Designing a Minibinder for Human Mucin-6

The starting design is an 85-residue minibinder that lays its sheet against human Mucin-6 (MUC6), with its second strand at the center of the interface.

Target sequence: GHCSLEGGSFVTTFDARPYRFHGTCTYILLQSPQLPEDGALMAVYDKSGVSHSETSLVAVVYLSRQDKIVISQDEVVTNNGEAKWLPYKTRNITVFRQTSTHLQMATSFGLELVVQLRPIFQAYVTVGPQFRGQTRGLCGNFNGDTTDDFTTSMGIAEGTASLFVDSWRAGNCPAALERETDPCS

Starting binder: SMKRIRVYIEVEGDPEKIEEAAEKIKEIAKELGVPVLVFVREEDGKTVVVILVEGDEEKVKEFVERVREILKELGAKVEVEEEEL

Predicted structure:
Amino acid sequence: GHCSLEGGSFVTTFDARPYRFHGTCTYILLQSPQLPEDGALMAVYDKSGVSHSETSLVAVVYLSRQDKIVISQDEVVTNNGEAKWLPYKTRNITVFRQTSTHLQMATSFGLELVVQLRPIFQAYVTVGPQFRGQTRGLCGNFNGDTTDDFTTSMGIAEGTASLFVDSWRAGNCPAALERETDPCS
Amino acid sequence: SMKRIRVYIEVEGDPEKIEEAAEKIKEIAKELGVPVLVFVREEDGKTVVVILVEGDEEKVKEFVERVREILKELGAKVEVEEEEL
């Protein structure tokens, strides 16, 4: 299964359902019982300029009970707030420079993350077949059916990306409507 | 310098009541200046709300105590785990 985070906040789910959103928050990309120690993959989005309608990916976070690995657009990799030299290795995870412009996080539990650092910060998530039907978050549920990929954190299938994406916010961030009312015109 | 810690607060209970409390919890985090993540996880068929906070030990411990009181008033089942960073 493949999930991509590209350009102007475009997402393609594990079931190949494309959507776009705008938002400046941390979001749950992927939760699954296949991820050890309550693991989750998250994406951090921020404004890419002064326009409220333009947001972009600025970091990807892998969180578990013992680790909080952050790969950010400034090309720094941290674990639990400490900068790490690459290649960086834990028991189940290796983070290394794939090319001059790409970093890779490889795991023993069937998750792979490739981060393009330049020219645009983008992320590509790959999961093995054991994840089929067992994922939740912005990358969808990986069940082969695009009609329920917009399933909220409370298990409700939505017809619009905005309600779905808002349900997967994990950060302490203002509502999108509040940002849209900025008087700068 | 002050020690930094990470605390996980895991909550089971009435989802509507916990969701209402989440706004108060986020306001406490802003007041104390500590970053917080509040998100939902499914565990053994049950919905669990996770509150993850990290930062200066004194501020984080104050946050945890205030949050535990809110959750206690709701009758929620609460588990707390702390790690030194």

Binder Leu37 and Phe39 cover a largely nonpolar patch formed by target Thr26, Ile28, Met42, Leu63 and Ala170. The backbones of binder Val38 and Val40 hydrogen-bond to target Ala170 and Gln31, respectively. All structures and outcomes here are computed and would need experimental confirmation. Each mutant edits the parent sequence, meaning the best binder so far.

1. Problem: Binder Phe39 rests on target Ile28, Met42, Leu63 and Ala170. Estimate whether Phe39→Trp improves, impairs, or maintains binding. Solution: It likely impairs predicted binding slightly, so the parent sequence stays. Tryptophan touches the same residues, while binder Leu37 loses target Ala170. The larger ring may crowd its neighbor.

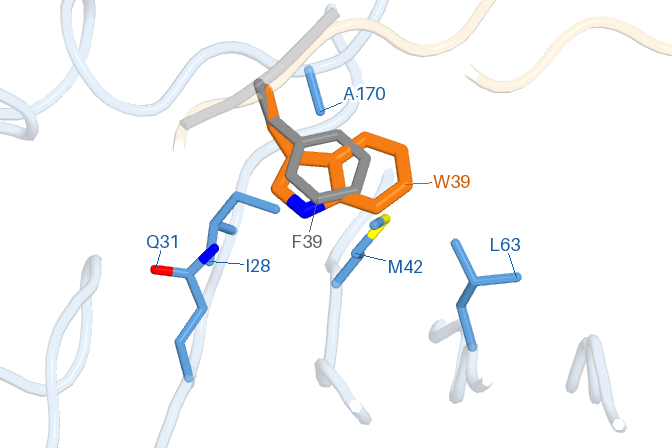
Phe39→Trp, with the old side chain gray, the new one orange, and target residues including Ile28, Met42 and Leu63 blue. These views use one predicted model apiece and draw its polar contacts as dashes; the description keeps to bonds found in a majority of the models.

2. Problem: Binder Lys26, in the first helix, contacts target Asn172, and Glu54, in the third strand, forms a salt bridge with target Lys68. Does Lys26→Leu + Glu54→Tyr hold the target more firmly? Solution: No, far less firmly by prediction, and the mutant is dropped. No reliable bound arrangement emerges, so losing the salt bridge is only a possible cause.

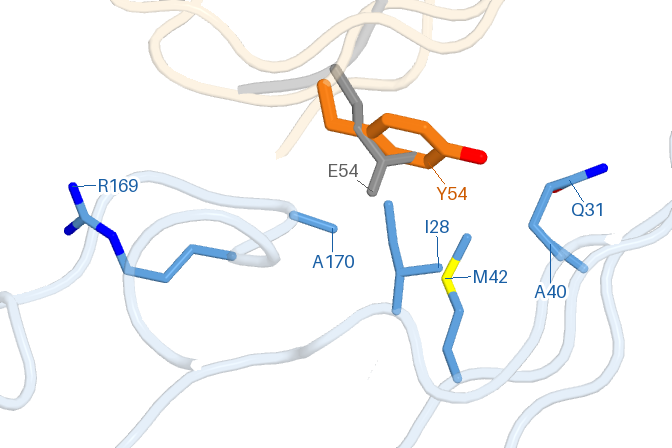
Glu54→Tyr, with the old binder overlaid on the new pose, near target Ile28, Met42 and Arg169.

3. Problem: On the binder's first strand, Arg4 has no steady partner, Arg6 hydrogen-bonds to target Asn80, and Tyr8 touches target Ser64 and Arg65. Claim: Arg4→Glu + Arg6→Tyr + Tyr8→Trp makes a better binder. Agree or disagree? Solution: Disagree; predicted binding is far worse, and the parent sequence stands. The binder's placement is too uncertain to blame any one edit.

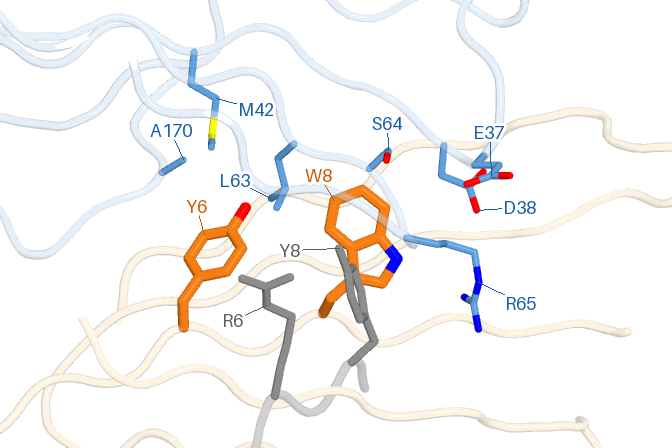
Tyr8→Trp + Arg6→Tyr, with target Asp38, Leu63, Ser64 and Arg65.

4. Problem: Binder Glu23 and Pro35 lack steady contacts, Lys26 meets target Asn172, and Leu37 covers target Thr26, Met42 and Ala170. Classify Glu23→Leu + Lys26→Glu + Pro35→Glu + Leu37→Tyr as affinity-enhancing, affinity-reducing, or neutral. Solution: Affinity-enhancing, as computed; this becomes the parent sequence. Glu35 forms a salt bridge with target Lys68, Tyr37 keeps leucine's partners, Glu26 grazes target Gly171, and Leu23 stays unengaged. The charge pair and broader ring may both help.

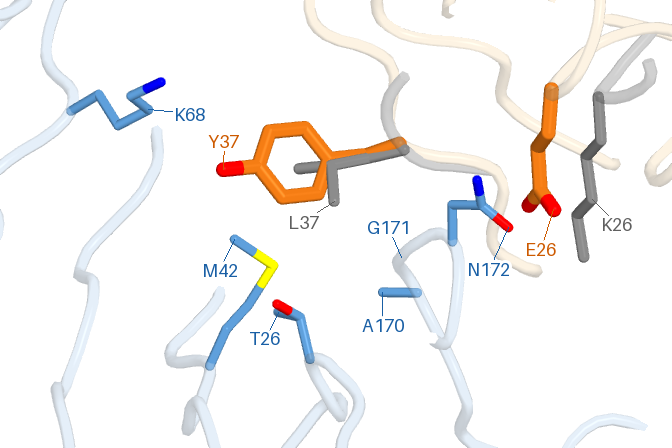
Leu37→Tyr + Lys26→Glu, with target Thr26, Met42, Lys68 and Gly171.

5. Problem: Binder Leu23 has no steady partner, Val36 brushes target Ala170, and Tyr37 covers the nonpolar patch. In what direction, if any, would Leu23→Ala + Val36→Thr + Tyr37→Phe move binding? Solution: Sharply downward in the prediction, so these edits are discarded. Thr36 hydrogen-bonds to target Asn172 and Phe37 reaches target Lys68, but binder Val40 loses its backbone bond to target Gln31. The central strand may be seated less well.

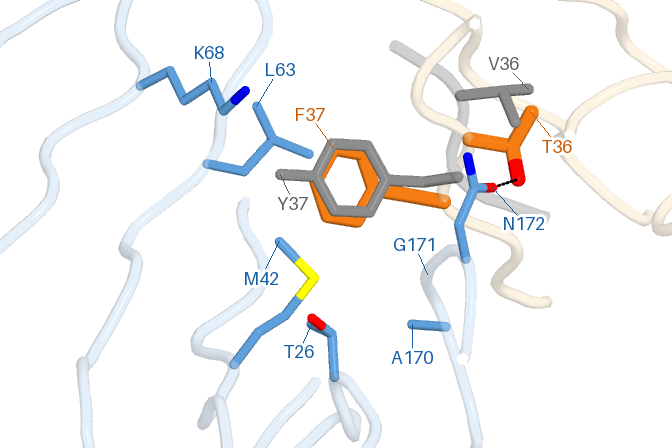
Tyr37→Phe + Val36→Thr, with target Met42, Lys68, Ala170 and Asn172.

6. Problem: Binder Tyr37 lies on target Thr26, Met42 and Ala170, while Glu54 pairs with target Lys68. Estimate whether Tyr37→Phe + Glu54→Tyr improves, impairs, or maintains binding. Solution: It is expected to impair binding and is not kept. Phe37 trades target Ala170 for Lys68, and Tyr54 leans on target Leu63 and Lys68. This packing may not repay the lost salt bridge.

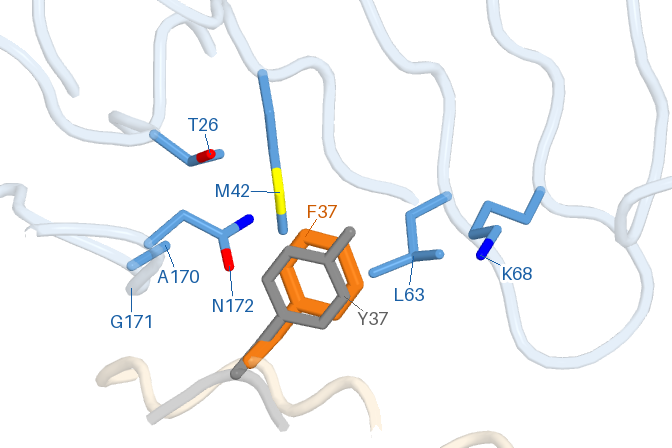
Tyr37→Phe, with target Thr26, Met42, Lys68 and Ala170.

7. Problem: Binder Tyr8 hydrogen-bonds to the backbone of target Ser64 and lies against Arg65; the binder's Val40 side chain touches target Ser153. Does Tyr8→Trp + Val40→Ile leave the target bound more firmly? Solution: Yes, more firmly as modelled, and both edits carry forward. Trp8 gives up the hydrogen bond but spreads over target Leu63, Ser64 and Arg65. Ile40 adds target Met154, and binder Tyr37 now hydrogen-bonds to target Lys68. Wider packing plausibly contributes.

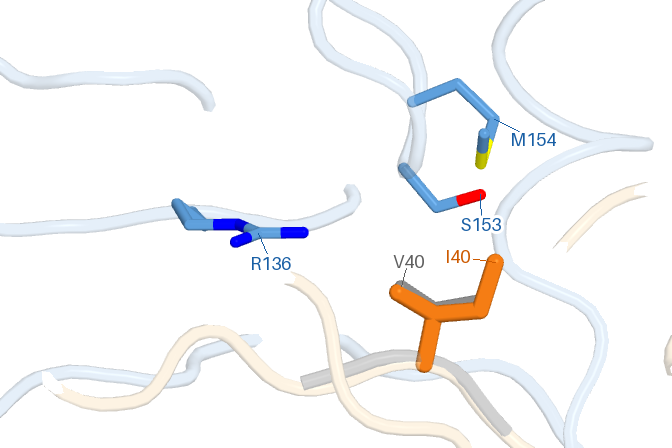
Val40→Ile, with target Arg136, Ser153 and Met154.

8. Problem: Binder Glu26 skims target Gly171 and Asn172, and Glu43 sits near the like-charged target Asp38. Claim: Glu26→Tyr + Glu43→Arg binds better than the parent sequence. Agree or disagree? Solution: Disagree; predicted binding is about equal, and neither edit is kept. Tyr26 settles against both loop residues and bonds to the Gly171 backbone. Arg43 pairs with target Asp38 but approaches positive Arg65, while binder Trp8 loses target Leu63 and Ser64. Gains and losses seem to cancel.

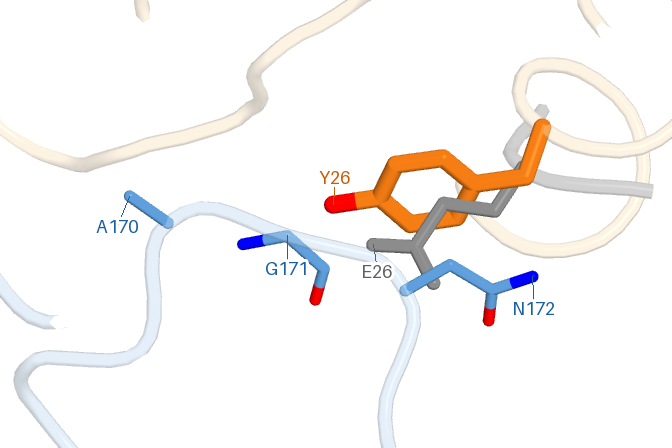
Glu26→Tyr, with target Ala170, Gly171 and Asn172.

9. Problem: Binder Trp8 covers target Leu63, Ser64 and Arg65, and Thr47, in the third strand, just reaches target Met154. Classify Trp8→Tyr + Thr47→Leu as affinity-enhancing, affinity-reducing, or neutral. Solution: Slightly affinity-reducing by prediction, so the parent sequence remains. Leu47 presses against Met154, while Tyr8 regains the Ser64 bond but loses Leu63. Binder Tyr37 also releases target Lys68, and these losses may outweigh the gains.

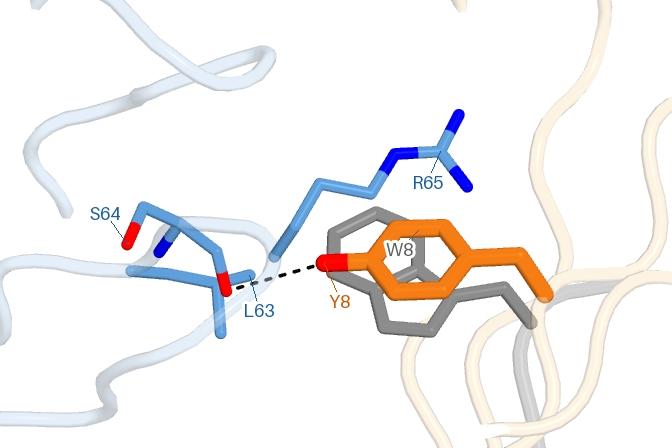
Trp8→Tyr, with target Leu63, Ser64 and Arg65.

10. Problem: Binder Tyr37 hydrogen-bonds to target Lys68, and Ile40 touches target Ser153 and Met154. Which way, if at all, would Tyr37→Phe + Ile40→Val move binding? Solution: Slightly downward, as computed, and the mutant is set aside. Phe37 stays on the nonpolar patch but loses Lys68, and Val40 falls short of Met154. The missing hydroxyl is a plausible cause, though it is not tested alone.

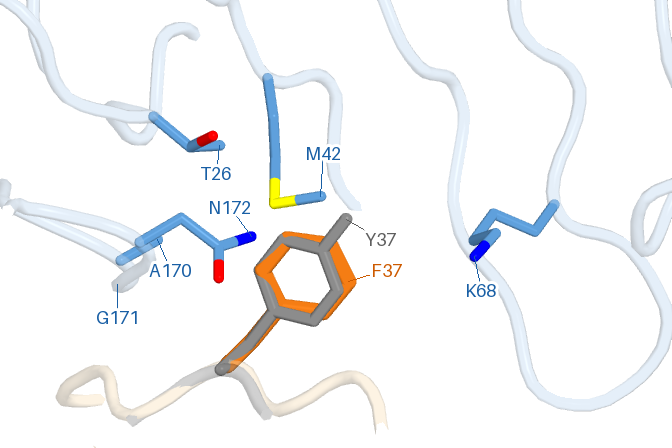
Tyr37→Phe, with target Thr26, Met42, Lys68 and Gly171.

11. Problem: Binder Trp8, Tyr37 and Ile40 reach target Leu63, Lys68 and Met154, respectively. Estimate whether Trp8→Tyr + Tyr37→Leu + Ile40→Val improves, impairs, or maintains binding. Solution: It is predicted to impair binding, leaving the parent sequence unchanged. Tyr8 bonds to target Ser64 and Leu37 still covers the patch, but all the contacts named in the problem vanish. The smaller side chains probably fill this surface less completely.

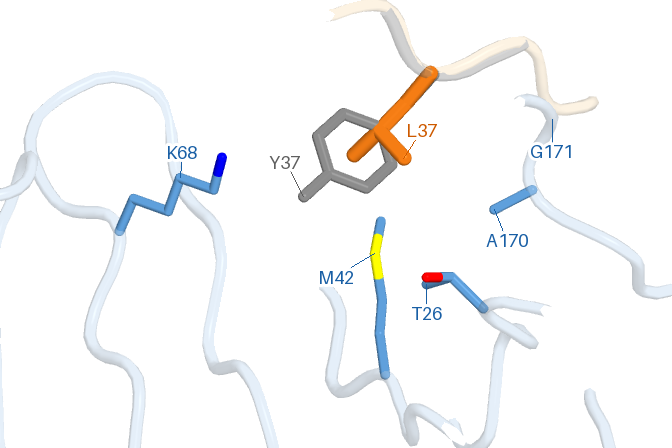
Tyr37→Leu, with target Thr26, Met42, Lys68 and Ala170.

12. Problem: Binder Leu23 grazes target Ala175, Glu26 skims target Gly171 and Asn172, and Leu52, in the third strand, rests on target Leu63. Would Leu23→Asp + Glu26→Tyr + Leu52→Trp grip the target more firmly? Solution: Yes, more firmly in the prediction, making this the parent sequence. Trp52 spans target Leu63 and Lys68, Tyr26 lies along the loop and bonds to the Gly171 backbone, and Asp23 has no steady partner. The added aromatic packing may outweigh the loss of binder Glu54's salt bridge.

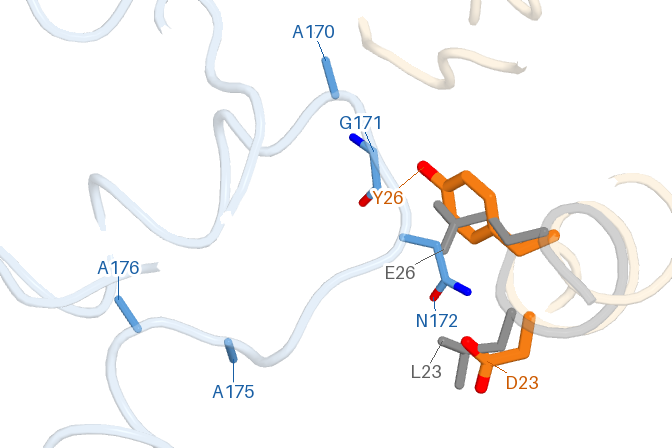
Glu26→Tyr + Leu23→Asp, with target Gly171, Asn172 and Ala175.

13. Problem: Binder Arg41 lies against target Asp38, Glu42 pairs with target Arg136, and Glu83, in the fourth strand, brushes target Arg65. Claim: Arg41→His + Glu42→Tyr + Glu83→Asp makes a better binder. Agree or disagree? Solution: Disagree; modelled binding is far worse, and the edits are dropped. The binder shifts: His41 meets target Ser153, Tyr42 meets target Met154, and Asp83 pairs with Arg65, while binder Arg6 and Trp8 lose contacts. The charged end of the second strand may help position the sheet.

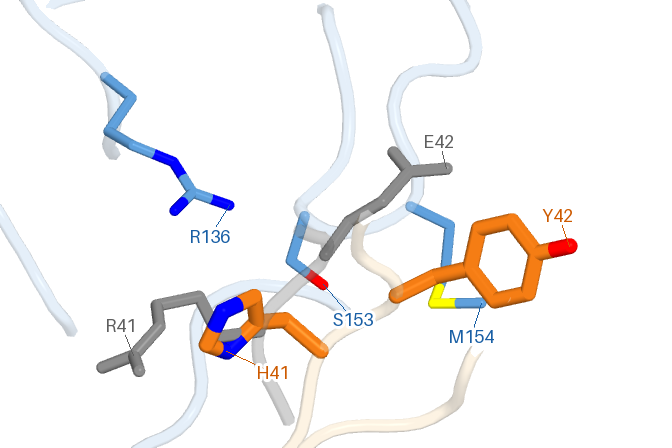
Arg41→His + Glu42→Tyr, with the old binder overlaid on the new pose, near target Arg136, Ser153 and Met154.

14. Problem: Binder Ile40 touches target Ser153 and Met154, and its backbone bonds to target Gln31. Classify Ile40→Ser as affinity-enhancing, affinity-reducing, or neutral. Solution: Roughly neutral by prediction, so isoleucine stays. Ser40 loses the packing but keeps the backbone bond, while binder Glu16 and Glu19 pick up Met154. This side chain's packing appears replaceable.

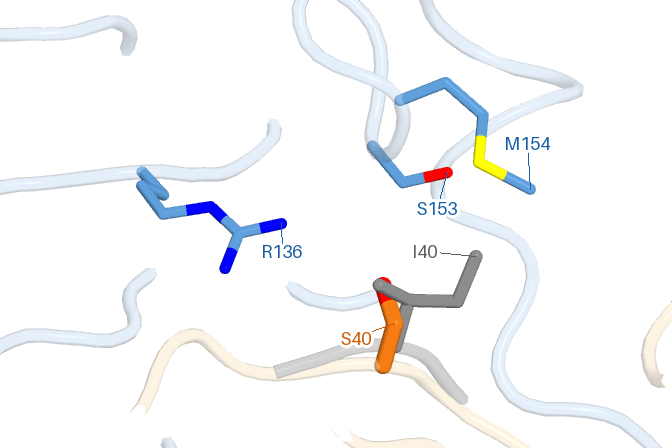
Ile40→Ser, with target Arg136, Ser153 and Met154.

The best design overall is mutant 12, predicted to bind far better than the starting design, with a confidently modelled interface.

Final binder: SMKRIRVWIEVEGDPEKIEEAADKIYEIAKELGVEVYVFIREEDGKTVVVIWVEGDEEKVKEFVERVREILKELGAKVEVEEEEL

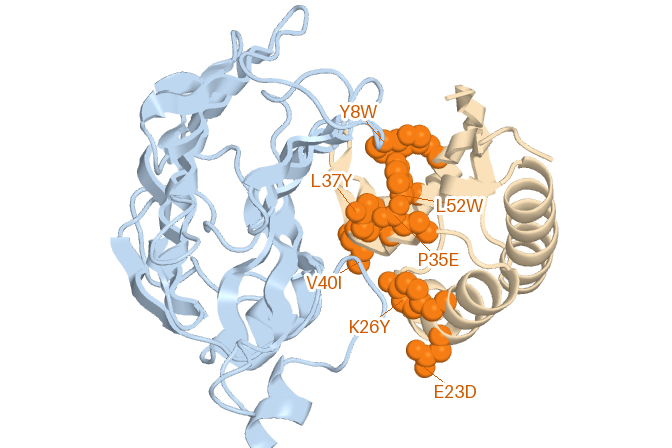
The final complex, with the target pale blue, the binder pale orange, and side chains that differ from the start as orange spheres.

The predictions favor a binder whose second strand is anchored by backbone bonds at positions 38 and 40, with Tyr37 and Phe39 covering the target's nonpolar patch. Around this core, they favor aromatic binder residues: Trp8 and Trp52 on target Leu63, and Tyr26 on target Gly171 and Asn172. At the rim, binder acids meet target bases, with Glu35 at Lys68, Glu42 at Arg136, and Glu10 and Glu81 at Arg65. The gains come from grouped edits, so individual credit is uncertain.

Binder position 40 tolerates a small polar side chain. The predictions discourage enlarging Phe39 to tryptophan, and they disfavor every tested combination that replaces binder Tyr37, puts tyrosine at 54, or alters Arg4 with Arg6 or Arg41 with Glu42.